Client: The target is a structural phage protein: MIPFDQVEAYVGDFLSELHGRGLGGNIVKDSPAQLVYPERALWTGEQHQLAFLGEPEDYRLELRRIEGGHWEAIREERDPDRFNLLIIDLCVKEG

The starting design is a 65-residue minibinder: SKKKEILRNELLIINYEFNIRRLKRNSVDAGEDDKEKIKYAKRRIKELKEDIKILEKEIKELEAQ

The two are predicted to dock like this:
């Protein structure tokens, strides 16, 4: 099991690698001041948002899409490796 | 398209490399399942690299027509 305190960095490091390849668009990590409990980290772009939410014993990662002026979760994962697969699929569809 | 397949394979390789790094970082507590996951990820990377080579060759053949 991946440690809870490593999840944010694992997703963020993968996004940084994608940005280095010109992928992932404008999905950029939000300031900690923008977080609303139980959000732990957000990465926000024009059409999509990635969210890390919850507590050590019950956390999740969400892929969100802009819908009518608000972010709506369209996919949810509890495994960061599976979540990075969703990010890959998003990047391939746009490529 | 074959170019999109190459991109997907490249991104999968990157993701498997991150997975291996995470599992090795926890190596003190690594179980047999973690060791098998590392072995599987390494095999998948090798397969993905070979698939990229095949796709690149196919693209060059199409561009020569």
């Amino acid at each position: 099991m991946i440690p809870f305190d490593q999840v944010e960095a694992y997703v963020g490091d993968f996004l940084s690698e994608l940005h280095g390849r010109g992928l992932g668009g404008n999905i950029v990590k939000d300031s900690p001041a923008q977080l609303v409990y139980p959000e732990r980290a957000l990465w926000t772009g024009e059409q999509h948002q990635l969210a890390f939410l919850g507590e050590p014993e019950d956390y999740r990662l969400e892929l969100r899409r802009i819908e009518g002026g608000h972010w709506e979760a369209i996919r949810e994962e509890r495994d960061p490796d599976r979540f990075n697969l969703l990010i890959i699929d998003l990047c391939v569809k746009e490529g | 398209s074959k170019k999109k397949e190459i991109l997907r394979n490249e991104l999968l390789i990157i993701n498997y490399e991150f997975n291996i790094r995470r599992l090795k970082r926890n190596s003190v507590d690594a179980g047999e399942d973690d060791k098998e996951k590392i072995k599987y990820a390494k095999r998948r990377i090798k397969e993905l690299k070979e698939d990229i080579k095949i796709l690149e060759k196919e693209i060059k053949e199409l561009e020569a027509q």

How does it sit?

Consultant: Structures and binding outcomes here are all computed predictions, not measurements. The binder's first helix forms the interface. Its K4, L7 and R8 lie against target V92, while its L11, I14, N15 and F18 cover a largely hydrophobic stretch around target F14 and I88. Its N19 and R22 make polar contacts with target D81.

Client: What does R to V at position 8 of the binder do?

Consultant: It is predicted to diminish binding. Valine still meets target V92 but gives up the salt bridge to target D89, which likely explains the loss.

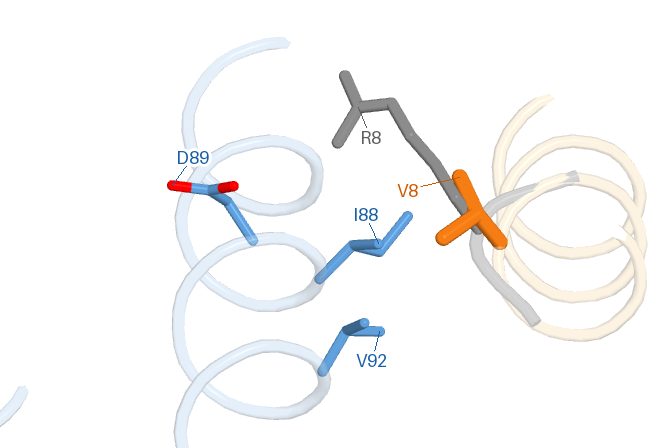
R to V at position 8 near target I88, D89 and V92, with the old side chain gray, the new orange and target residues blue. In every panel, a dashed line is a polar contact in that particular model; the discussion ignores those that don't recur across predictions.

Client: And N to G at position 15?

Consultant: A predicted gain, making this the running best. Asparagine touched target F14 and I88 and hydrogen-bonded to target N84; glycine only grazes the surface. A polar amide may suit this greasy patch poorly. Binder Y16 and K37 also gain contacts with target L85 and D79, respectively.

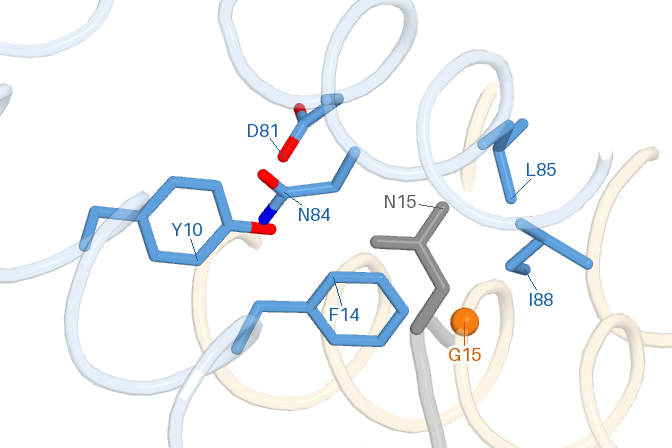
N to G at position 15, near target F14, N84 and I88.

Client: L to R at position 12, with R to V at position 22?

Consultant: A large predicted loss against the running best. Position 12 shifts from target I88 to L85, putting charge beside a hydrophobic residue. Position 22 keeps target Y10 but loses target I2 and the D81 salt bridge. Either mutation could be responsible.

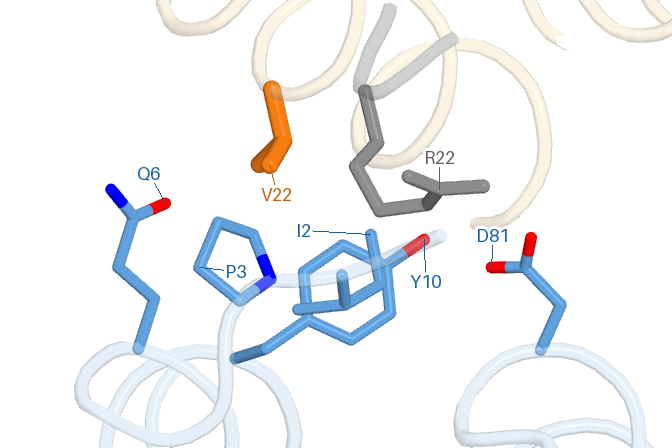
R to V at position 22, near target I2, Y10 and D81.

Client: L to E at position 12, with R to K at position 22?

Consultant: This pair is predicted to diminish binding. Glutamate only skims target I88, where leucine rested, and lysine's salt bridge goes to target D13 instead of D81. Reduced hydrophobic contact may contribute.

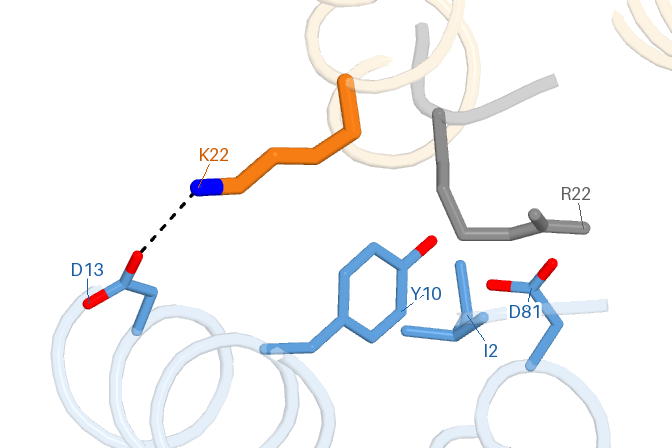
R to K at position 22, near target Y10, D13 and D81.

Client: I to D at position 14, with Y to L at position 16?

Consultant: The predicted loss is large. The old residues lay against target R21 and L85, respectively. The mutant cannot be placed reliably, so no new contacts explain it.

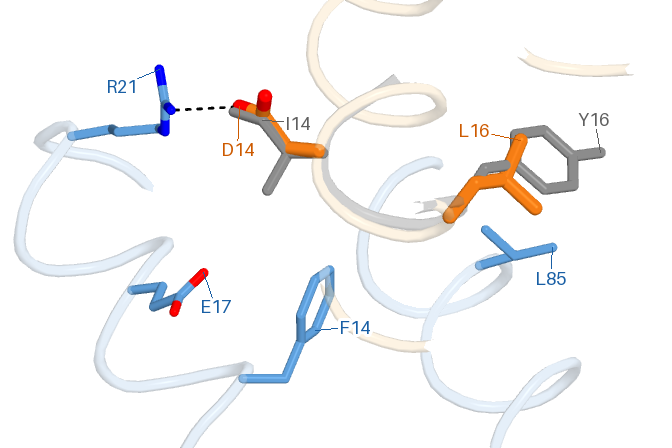
I to D at position 14 and Y to L at position 16, with target R21 and L85.

Client: L to F at position 7, with G to M at position 15?

Consultant: Together they are predicted to boost binding, and both carry forward. Leucine hardly reached target L23, whereas phenylalanine engages target L23 and V92. Methionine settles among target F14, N84, L85 and I88. Both plausibly bury more hydrophobic surface.

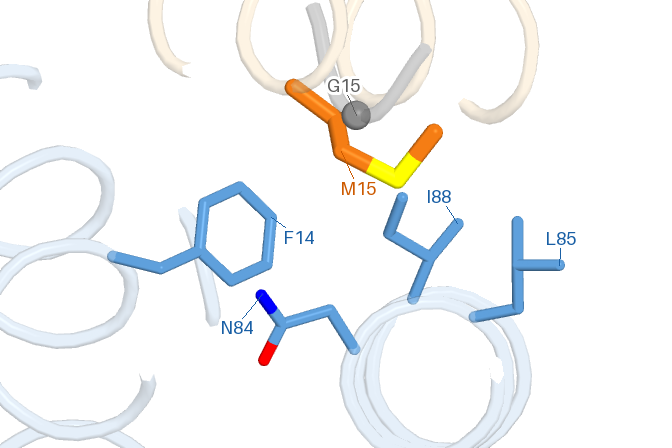
G to M at position 15, near target F14, N84, L85 and I88.

Client: R to Q at position 22, with G to S at position 31?

Consultant: A predicted gain, so both join the running best. By now arginine's only partner is target Y10, which glutamine keeps. Position 31, in a loop, has no lasting target contact either way. The contacts leave this gain unexplained.

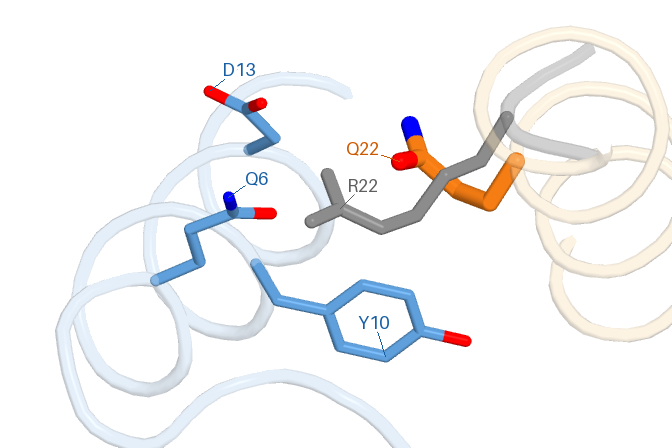
R to Q at position 22, near target Q6, Y10 and D13.

Client: What about M to S at position 15?

Consultant: That is predicted to diminish binding. Serine retains target F14 but loses target N84, L85 and I88, suggesting that methionine's nonpolar reach matters.

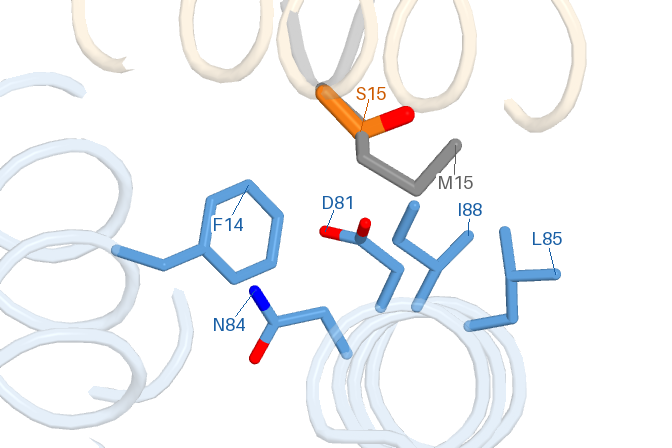
M to S at position 15, near target F14, L85 and I88.

Client: F to W at position 7, with M to W at position 15?

Consultant: This trial gives a predicted loss. Both tryptophans keep the old partners, and binder W15 adds target D81. The bigger rings may fit less comfortably, though neither is tested alone.

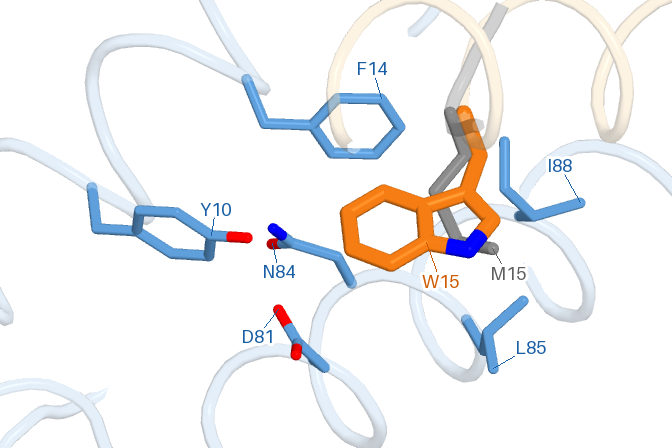
M to W at position 15, near target F14, D81 and I88.

Client: F to V at position 18, with N to K at position 19?

Consultant: Predicted binding is about level, so neither is kept. Valine retains phenylalanine's partners, target Y10, D13, F14 and E17. Lysine trades a hydrogen bond to target Y10 for packing there and a salt bridge to target D81. The mutations could be neutral or offset each other.

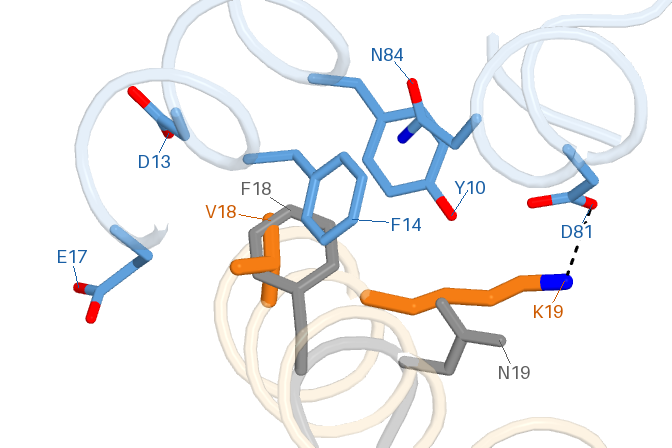
F to V at position 18 and N to K at position 19, near target Y10, F14 and D81.

Client: Q to W at position 22, with R to K at position 25?

Consultant: Essentially no predicted change, and the running best stands. Tryptophan touches target Q6 as well as Y10, while position 25 loses a faint contact with target D13.

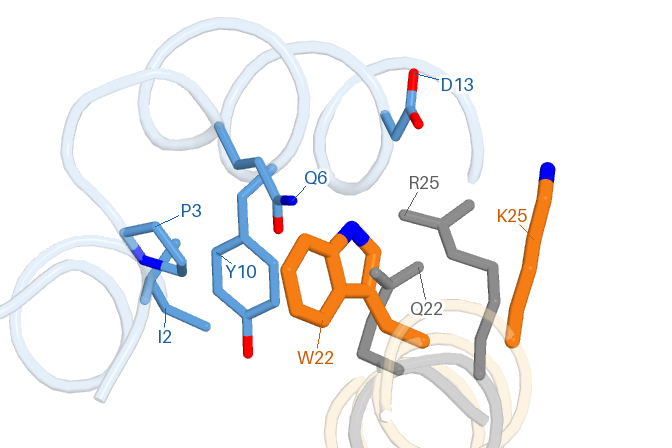
Q to W at position 22 and R to K at position 25, near target Q6, Y10 and D13.

Client: L to M at position 11, with I to D at position 14?

Consultant: They are predicted to diminish binding sharply. The binder sits differently, with position 11 keeping target L23 but exchanging target I88 for R21. Aspartate still touches target R21, without a salt bridge. Both trials containing it fare badly, hinting that position 14 needs a nonpolar residue, but neither isolates it.

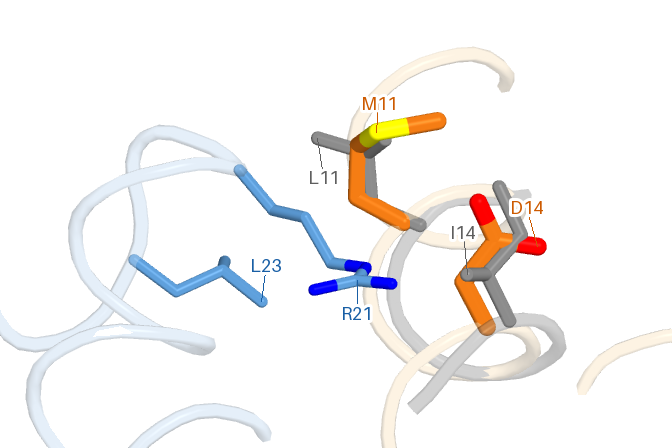
L to M at position 11 and I to D at position 14, near target R21 and L23, with the old binder overlaid on the new pose.

Client: K to E at position 3, with L to A at position 11?

Consultant: A predicted loss. Neither residue at position 3 holds a target contact. Alanine keeps target I88 but loses target L23, making the shortened side chain the likelier cause.

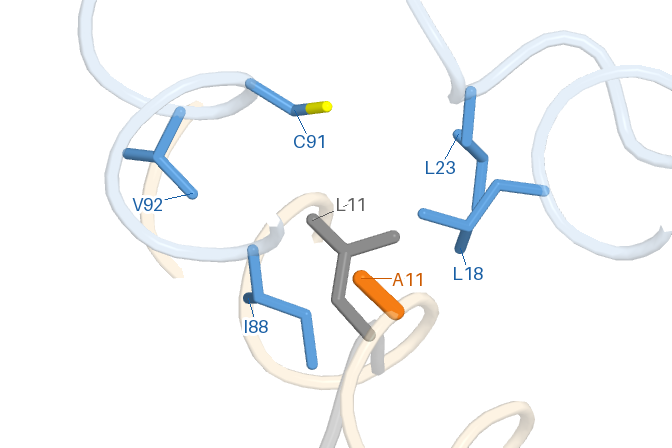
L to A at position 11, near target L23 and I88.

Client: F to R at position 18, with Q to K at position 22?

Consultant: These bring a large predicted loss. Lysine stays on target Y10, but arginine loses the ring's contacts with target Y10 and E17. A flexible, charged chain may cover this surface poorly despite the nearby acids, though lysine could share the blame.

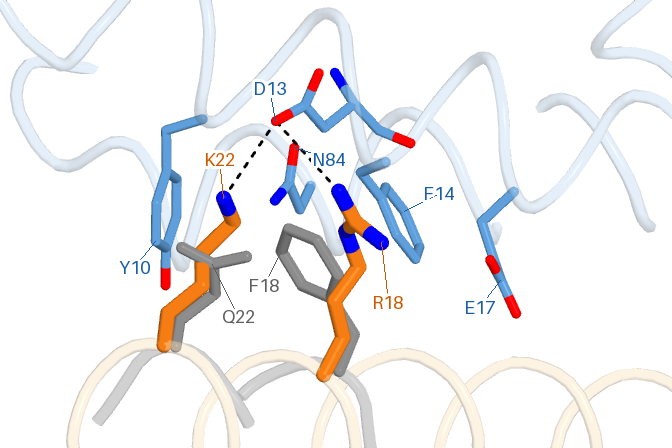
F to R at position 18 and Q to K at position 22, near target Y10, F14 and E17.

Client: L to I at position 11, with Q to W at position 22?

Consultant: Predicted binding holds about steady, and neither carries forward. Isoleucine preserves the contacts with target L23 and I88. Tryptophan spreads beyond target Y10 to Q6, A9 and D13 without evident benefit.

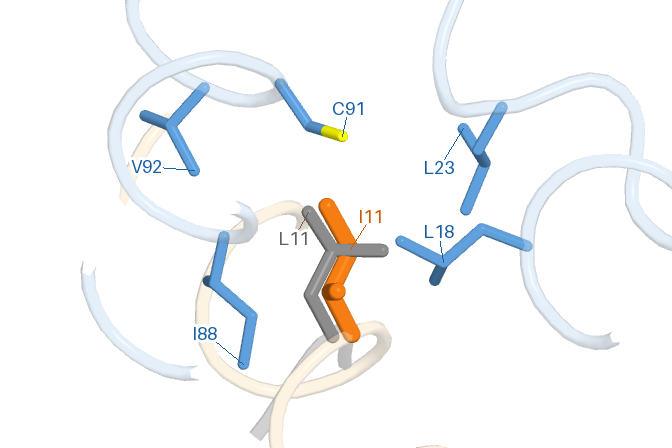
L to I at position 11, near target L23 and I88.

Client: L to M at position 11, with R to L at position 25?

Consultant: The result is a predicted loss. Methionine adds target L18 and C91 to the old partners, while position 25 stops brushing target D13. The contacts offer no clear cause.

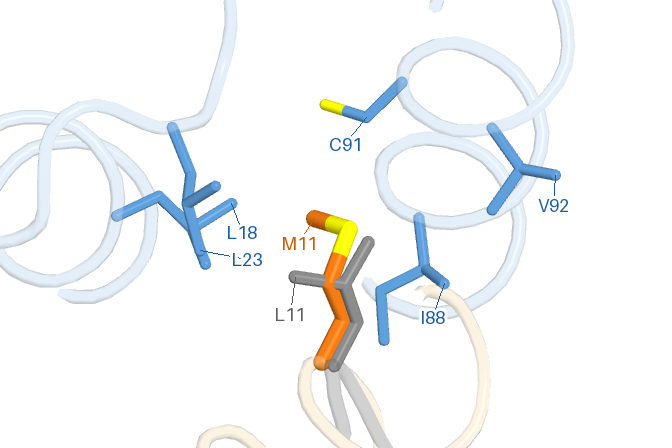
L to M at position 11, near target L18, L23, I88 and C91.

Client: How does L to F at position 12 fare?

Consultant: It is predicted to diminish binding. Phenylalanine presses against target L85 and I88, which leucine only grazed. Perhaps the ring crowds the helix's fit.

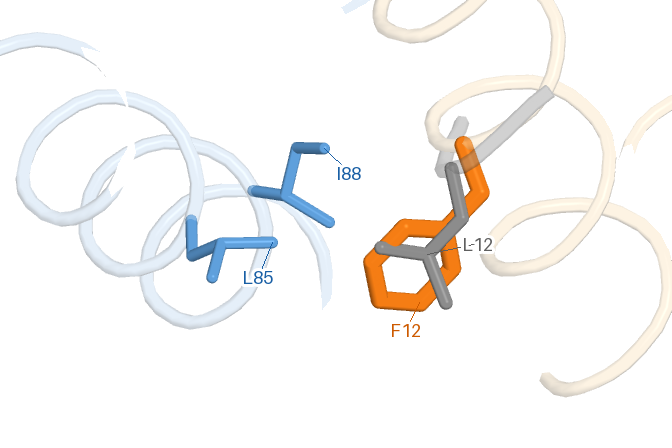
L to F at position 12, near target L85 and I88.

Client: And F to M at position 18?

Consultant: A predicted loss. Methionine holds target D13 and F14 but, like arginine, loses target Y10 and E17. Valine kept them, so covering this patch may matter more than aromaticity.

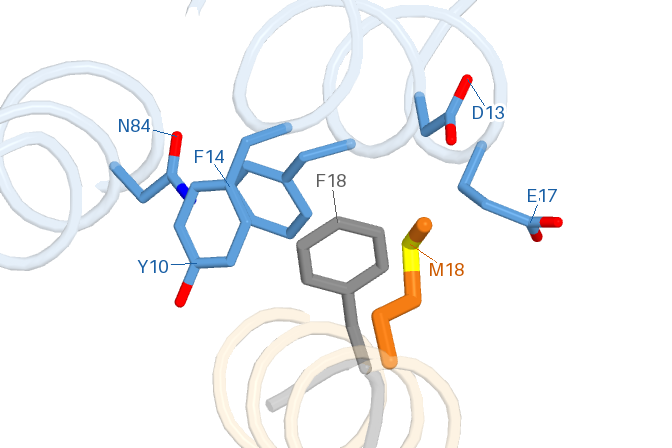
F to M at position 18, near target Y10, D13, F14 and E17.

Client: R to D at position 21 of the binder?

Consultant: The prediction hardly moves, and the running best stays. The salt bridge to target E17 disappears, suggesting that it contributes little.

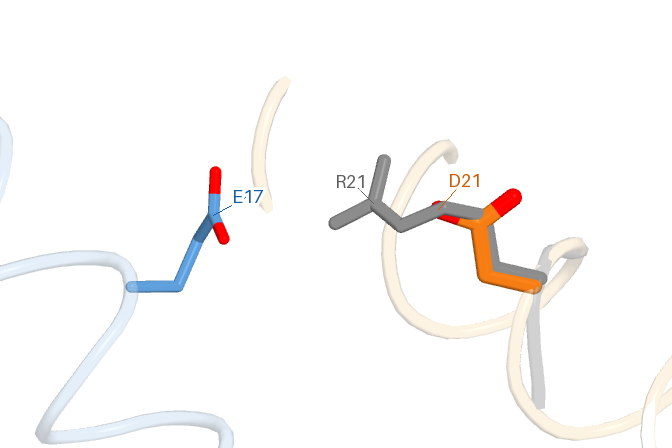
R to D at binder position 21, with target E17.

Client: Which design is best overall?

Consultant: This one: SKKKEIFRNELLIIMYEFNIRQLKRNSVDASEDDKEKIKYAKRRIKELKEDIKILEKEIKELEAQ

It carries L to F at position 7, N to M at position 15, R to Q at position 22 and G to S at position 31. The predicted gain over the start is large, and the interface is confidently modelled.

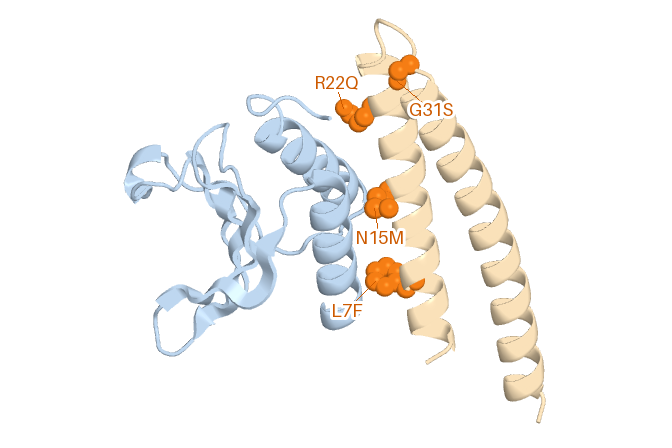
The final complex, with the target pale blue, the binder pale orange and side chains that differ from the start as orange spheres.

Client: So what does this target want?

Consultant: The predictions favor a helix with well-sized hydrophobic side chains: F7 against target L23 and V92, leucine or isoleucine at position 11 against target L23 and I88, M15 among target F14, L85 and I88, and F18 across target Y10, F14 and E17. They also favor keeping binder I14, and binder R8 paired with target D89. Neutral glutamine or tryptophan appears acceptable at position 22.

They disfavor valine at position 8, phenylalanine at 12, serine at 15 and methionine at 18. Paired mutations also caution against charge at 12, 14 or 18, alanine or methionine at 11, and tryptophans at both 7 and 15. Extra contacts alone do not ensure a predicted gain.